# Interface edits in a minibinder against a Cytophagales sensor of ECF-type sigma factor

Target sequence: MKTILLLFSIICITTTINAQNEAEIVMDMFELEKKAAIAEFMGLTEGRATHFWEIYNDYESKRKKISKERIDLINEYATNYSSLTDEKIDKMVNDMISIQKEEIALRVKYYKKIKKELGGTVAGKFFQAEDVINTMVKASIYDDLPLLPEKN

Starting binder sequence: SKWSVSMLRLILVIGLIATLKRAKRKGLSKEEAKEEIKEHAEDFIEENGGMNDPANREAYQEFVDIVDKIM

The target was a sensor of ECF-type sigma factor from Cytophagales, possibly a single domain of it. Its helical site combined hydrophobic residues (I25, V26, M29, F30, V132, I133, M136, V137) with acidic ones (E33, E40, D143, D144). The 71-residue starting binder met this surface mainly through helix 1, with further contacts from the preceding loop and helix 3.

Structures and binding changes alike were computed rather than measured, each change reflecting how a predicted interface was rated. Every mutant was made from and compared with the working design, the best one up to that point.

## I11L+I14V+I66L

Predicted affinity decreased with I11L+I14V+I66L. Binder I11 had rested on target M136, I14 on target F30, M136 and V137, and I66 on target M29. Although all three positions stayed hydrophobic, the mutant could not be placed confidently. Side-chain shape may therefore matter, but no single edit could be blamed.

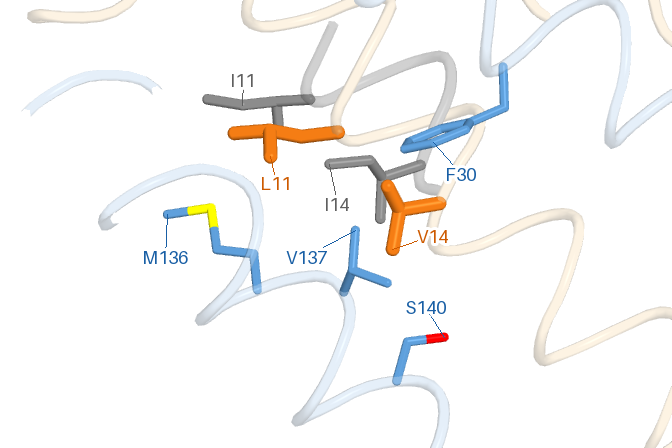
Binder edits I14V and I11L near target F30, M136 and V137, with old side chains gray, new ones orange and target residues blue. In every panel, a dashed line is a polar contact in that particular model; the text follows the consensus of the predictions, so the two can differ.

## R9E

R9E lowered predicted affinity. Binder R9 had lain against target E33 and formed a salt bridge with it, whereas the mutant had no reliable bound position. Reversing the charge probably turned an attraction into a repulsion.

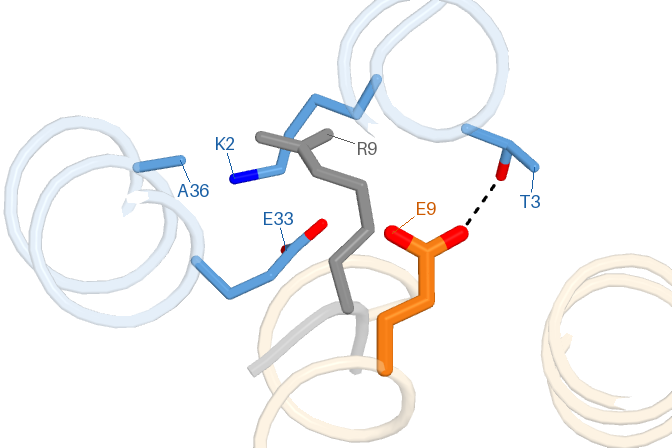
Binder edit R9E with target E33 and A36.

## V13R

With V13R, predicted affinity fell. Binder V13, in helix 1, had contacted target M29 and F30, and the mutant's placement was uncertain. A long, charged side chain was presumably a poor match for this nonpolar patch.

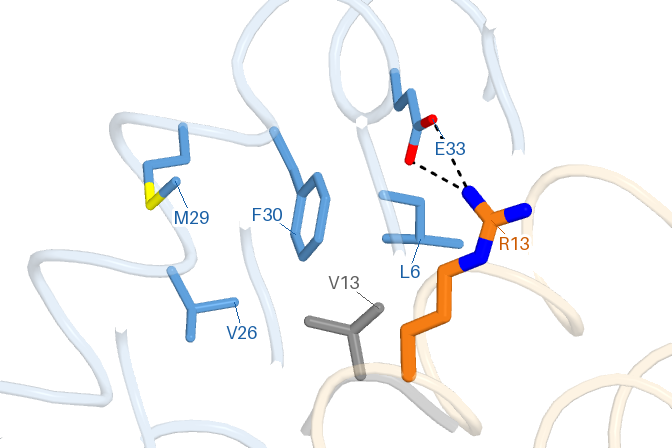
Binder edit V13R with target V26, M29, F30 and E33.

## R9K

R9K left predicted affinity about the same and was not kept. Like arginine, lysine lay against target E33 and formed the salt bridge. Set beside R9E, this suggested that positive charge mattered more than the particular group carrying it.

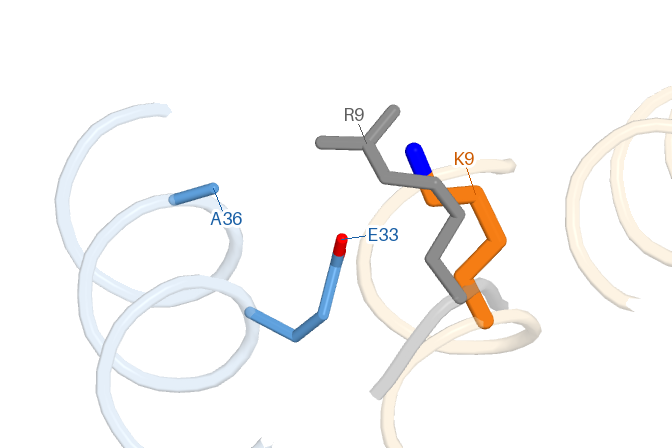
Binder edit R9K beside target E33 and A36.

## L10R

L10R caused a large decrease in predicted affinity. Binder L10 had nestled among target F30, E33, K34 and I133, spanning both segments of the site. No dependable complex emerged for the mutant. Burying a larger, charged group there probably cost more than any pairing with target E33 could repay.

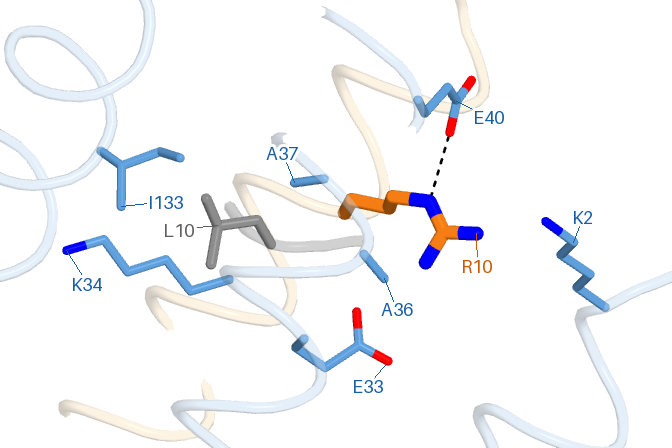
Binder edit L10R among target E33, K34, A37 and I133.

## I14Y

Predicted affinity also dropped sharply with I14Y. Binder I14 had fitted against target F30, M136 and V137, but the mutant could not be positioned with confidence. Tyrosine's rigid ring and polar hydroxyl may have been too much for a space suited to a compact aliphatic group.

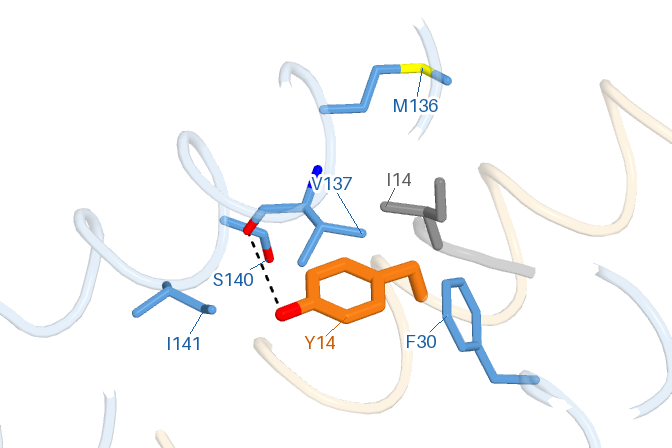
Binder edit I14Y with target F30, M136, V137 and S140.

## S4K+R9Y+I66W

Together, S4K+R9Y+I66W greatly decreased predicted affinity. Binder S4 had hydrogen-bonded to target E40, R9 had paired with target E33, and I66 had touched target M29. The mutant's binding geometry was unresolved. Losing the serine hydroxyl, removing the charge at position 9 or adding bulk could each have contributed.

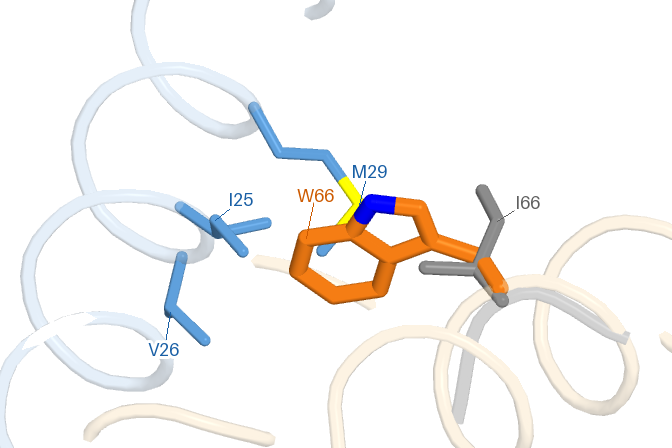
Binder edit I66W near target I25, V26 and M29, with the mutant laid onto the earlier design's pose.

## V64S

V64S made little difference to predicted affinity. Neither valine nor serine at this helix 3 position contacted the target consistently, which fitted the neutral result. The starting binder remained the working design.

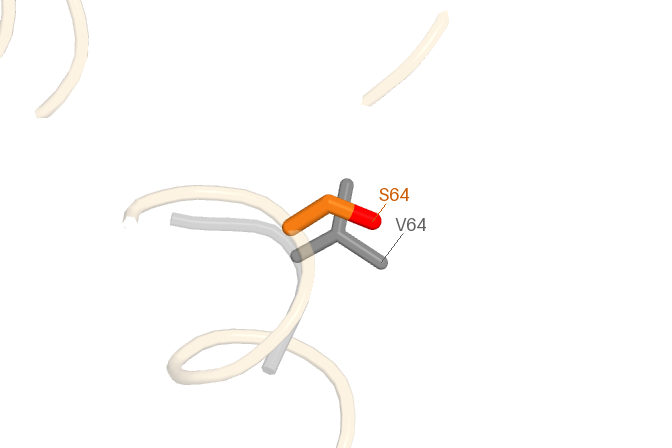
Binder edit V64S, with no target residue close enough to draw.

## M7F+E36K+M51P

Predicted affinity increased with M7F+E36K+M51P, which became the working design. Binder M7 had touched target I133, and F7 reached target A37 as well. Binder positions 36, in helix 2, and 51, in a loop, had no stable target contact before or after. The broader aromatic surface was a plausible cause, although this mutant alone could not separate the edits.

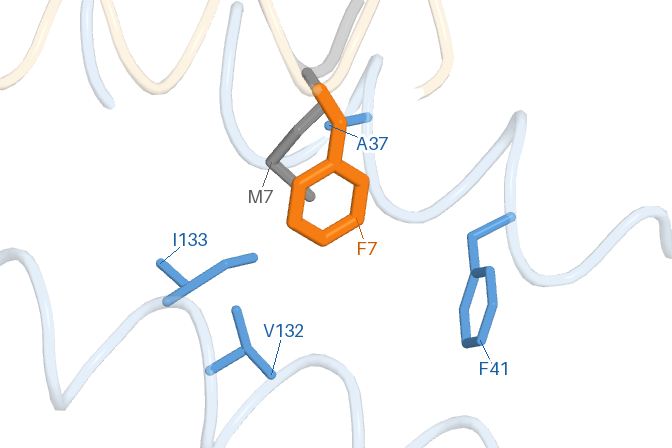
Binder edit M7F with target A37, F41, V132 and I133.

## R9H

R9H brought a steep decrease in predicted affinity. The packing and salt bridge between binder R9 and target E33 gave way to a hydrogen bond. Farther along helix 1, binder A18 gained contact with target S140, while binder K21 lost its salt bridge to target D144. Histidine is shorter and mostly uncharged, so the result again pointed to a need for a long, positive side chain.

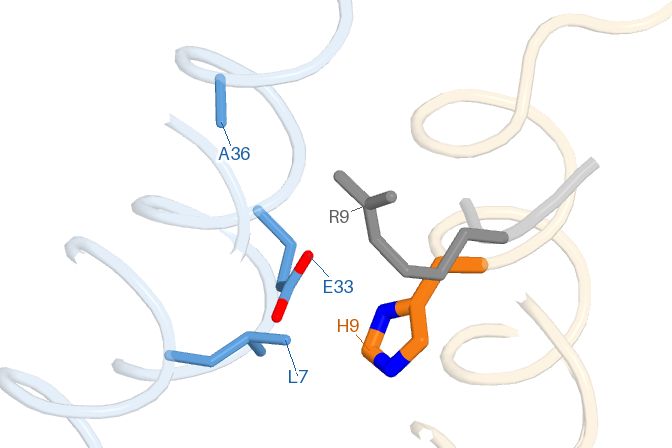
Binder edit R9H near target E33 and A36.

## E62A

Predicted affinity was essentially unchanged by E62A, and the edit was not retained. This helix 3 position had no persistent target contact with either side chain, so its charge appeared to matter little in this design.

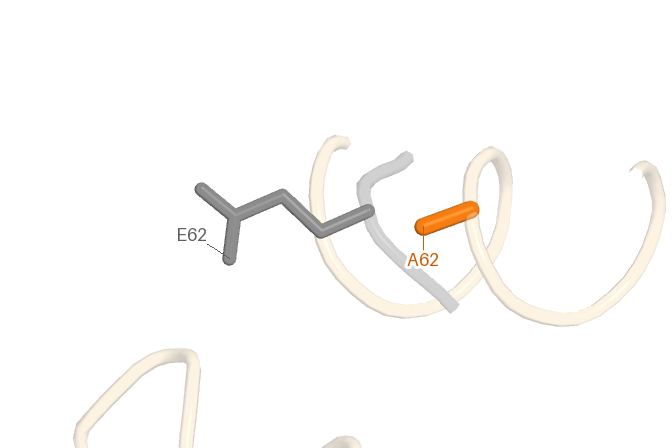
Binder edit E62A, with no target residue within drawing range.

## D53E

D53E likewise held predicted affinity about level and was set aside. It lengthened an acidic side chain in helix 3, and neither version engaged the target steadily.

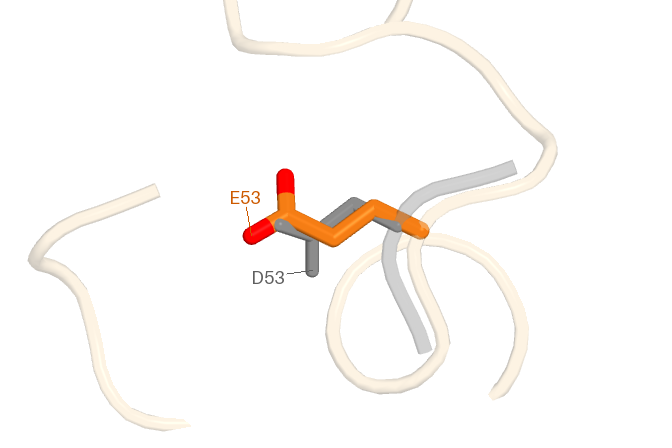
Binder edit D53E, with no target residue near enough to show.

## F7M

The reversion F7M decreased predicted affinity. Methionine kept the contact with target I133 but lost target A37, while binder L20 gained contact with target V26. Because binder K36 and P51 stayed in place, this mutant isolated a benefit of phenylalanine, probably its fuller coverage of the hydrophobic surface. The working design kept F7.

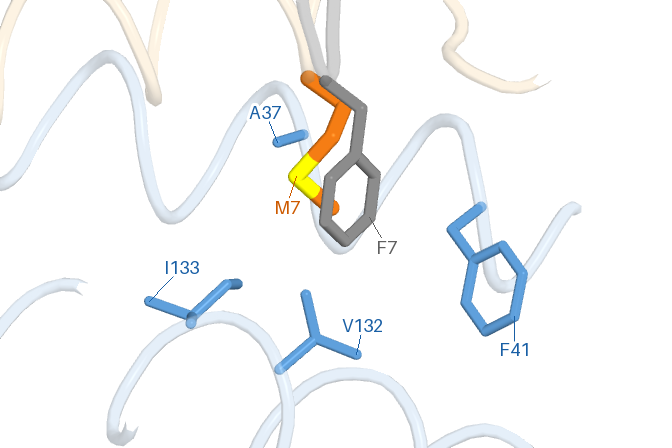
Binder edit F7M with target A37, F41, V132 and I133.

## A55S+Q61N+E62A

A55S+Q61N+E62A produced no appreciable change in predicted affinity, and the combination was not adopted. All three positions lay in helix 3 and lacked steady target contacts before and after editing.

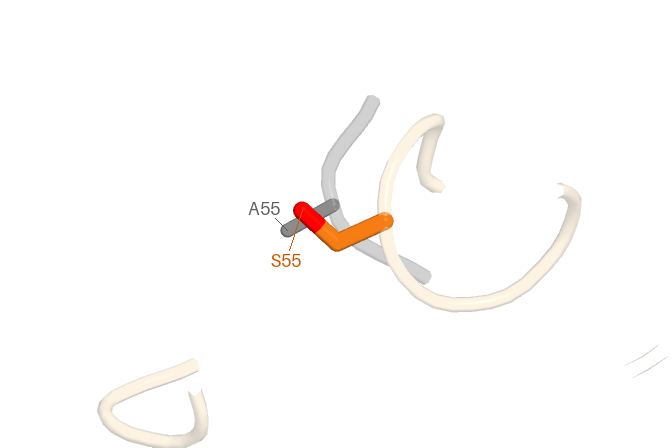
Binder edit A55S from the triple mutant, with no target residue close enough to draw.

## I14L

I14L reduced predicted affinity. Leucine preserved the contacts with target F30, M136 and V137 and added target S140. Meanwhile, target M136 lost contact with binder W3 and gained it with binder F7. Moving the side chain's branch point may have disturbed the surrounding fit, so touching more of the target was no guarantee of improvement.

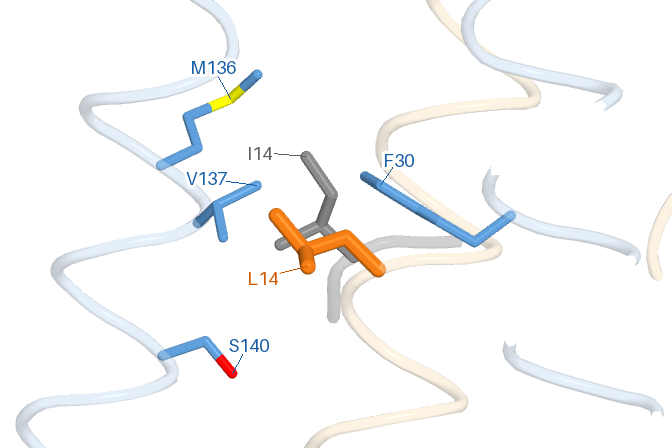
Binder edit I14L against target F30, M136, V137 and S140.

## A55S

On its own, A55S gave a large increase in predicted affinity and entered the working design. Neither alanine nor serine held a target contact, but the interface shifted elsewhere. Binder S4 gained packing against target E40 and binder F63 against target M29, while binder V13 and I17 lost contact with target F30. Binder E62 came close to the like-charged target E33.

Serine may have altered how helix 3 sat, though these mixed changes did not explain the size of the gain. Its absence in A55S+Q61N+E62A suggested that the effect depended on the accompanying residues.

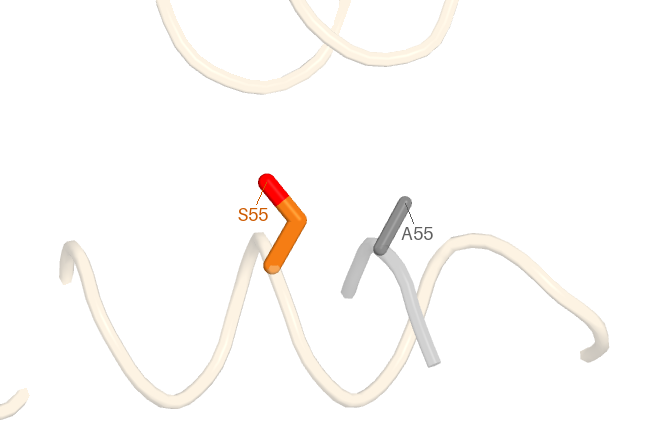
Binder edit A55S, with the old binder laid onto the new pose and no target residue close enough to draw.

## N56L

Predicted affinity rose with N56L, and the edit was carried forward. This helix 3 position made no lasting target contact as asparagine or leucine, and binder S4 lost its packing against target E40. The contacts did not explain the gain. Leucine's greater preference for helices offered one possible reason.

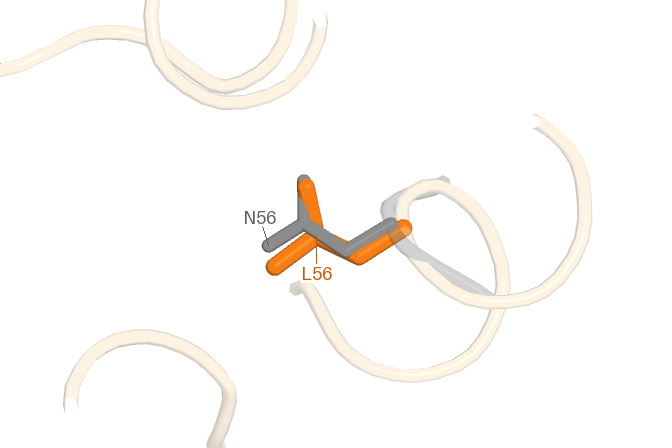
Binder edit N56L, with no target residue near enough to show.

## K21R

After K21R, predicted affinity stayed about the same, so lysine was retained. Binder K21 had formed a salt bridge with target D144, whereas arginine only grazed target S140, I141 and D144. That particular bridge therefore seemed dispensable, at least while the position remained positive.

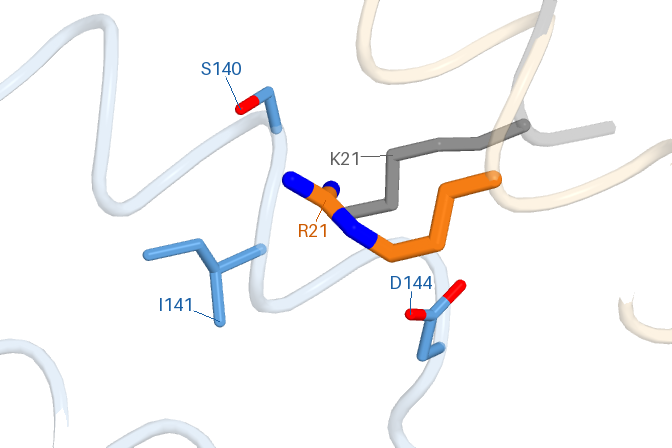
Binder edit K21R near target S140, I141 and D144.

## The final design and the target's preferences

The best design overall carried M7F+E36K+M51P+A55S+N56L. Its predicted affinity was far higher than that of the starting binder, and its interface was modelled with confidence.

Final binder sequence: SKWSVSFLRLILVIGLIATLKRAKRKGLSKEEAKEKIKEHAEDFIEENGGPNDPSLREAYQEFVDIVDKIM

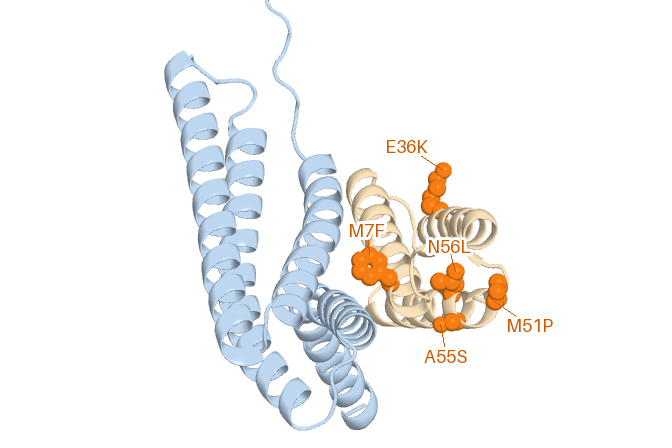
The whole final complex, with the target pale blue, the binder pale orange and side chains that differ from the start as orange spheres.

The predictions favored a closely fitted hydrophobic face on binder helix 1: phenylalanine at position 7 against target A37 and I133, leucine at 10 beside target F30 and I133, and isoleucine at 14 against target F30 and V137. Binder W3, I11, I17, F63 and I66 extended this surface, although their individual contributions were not isolated.

Around that face, the acidic target residues were matched by positive or hydrogen-bonding partners. The clearest preference was for arginine or lysine at binder position 9, opposite target E33. In the final model, binder S4 and S6 hydrogen-bonded to target E40, binder K24 paired with target E22, and binder K21, R22 and R25 met the acidic patch of target D143 and D144. Away from the interface, the predictions favored binder S55 and L56, probably through indirect effects.

They disfavored glutamate or histidine at binder position 9, arginine at 10 or 13, and tyrosine or even leucine at 14, where shape appeared to matter as well as hydrophobicity.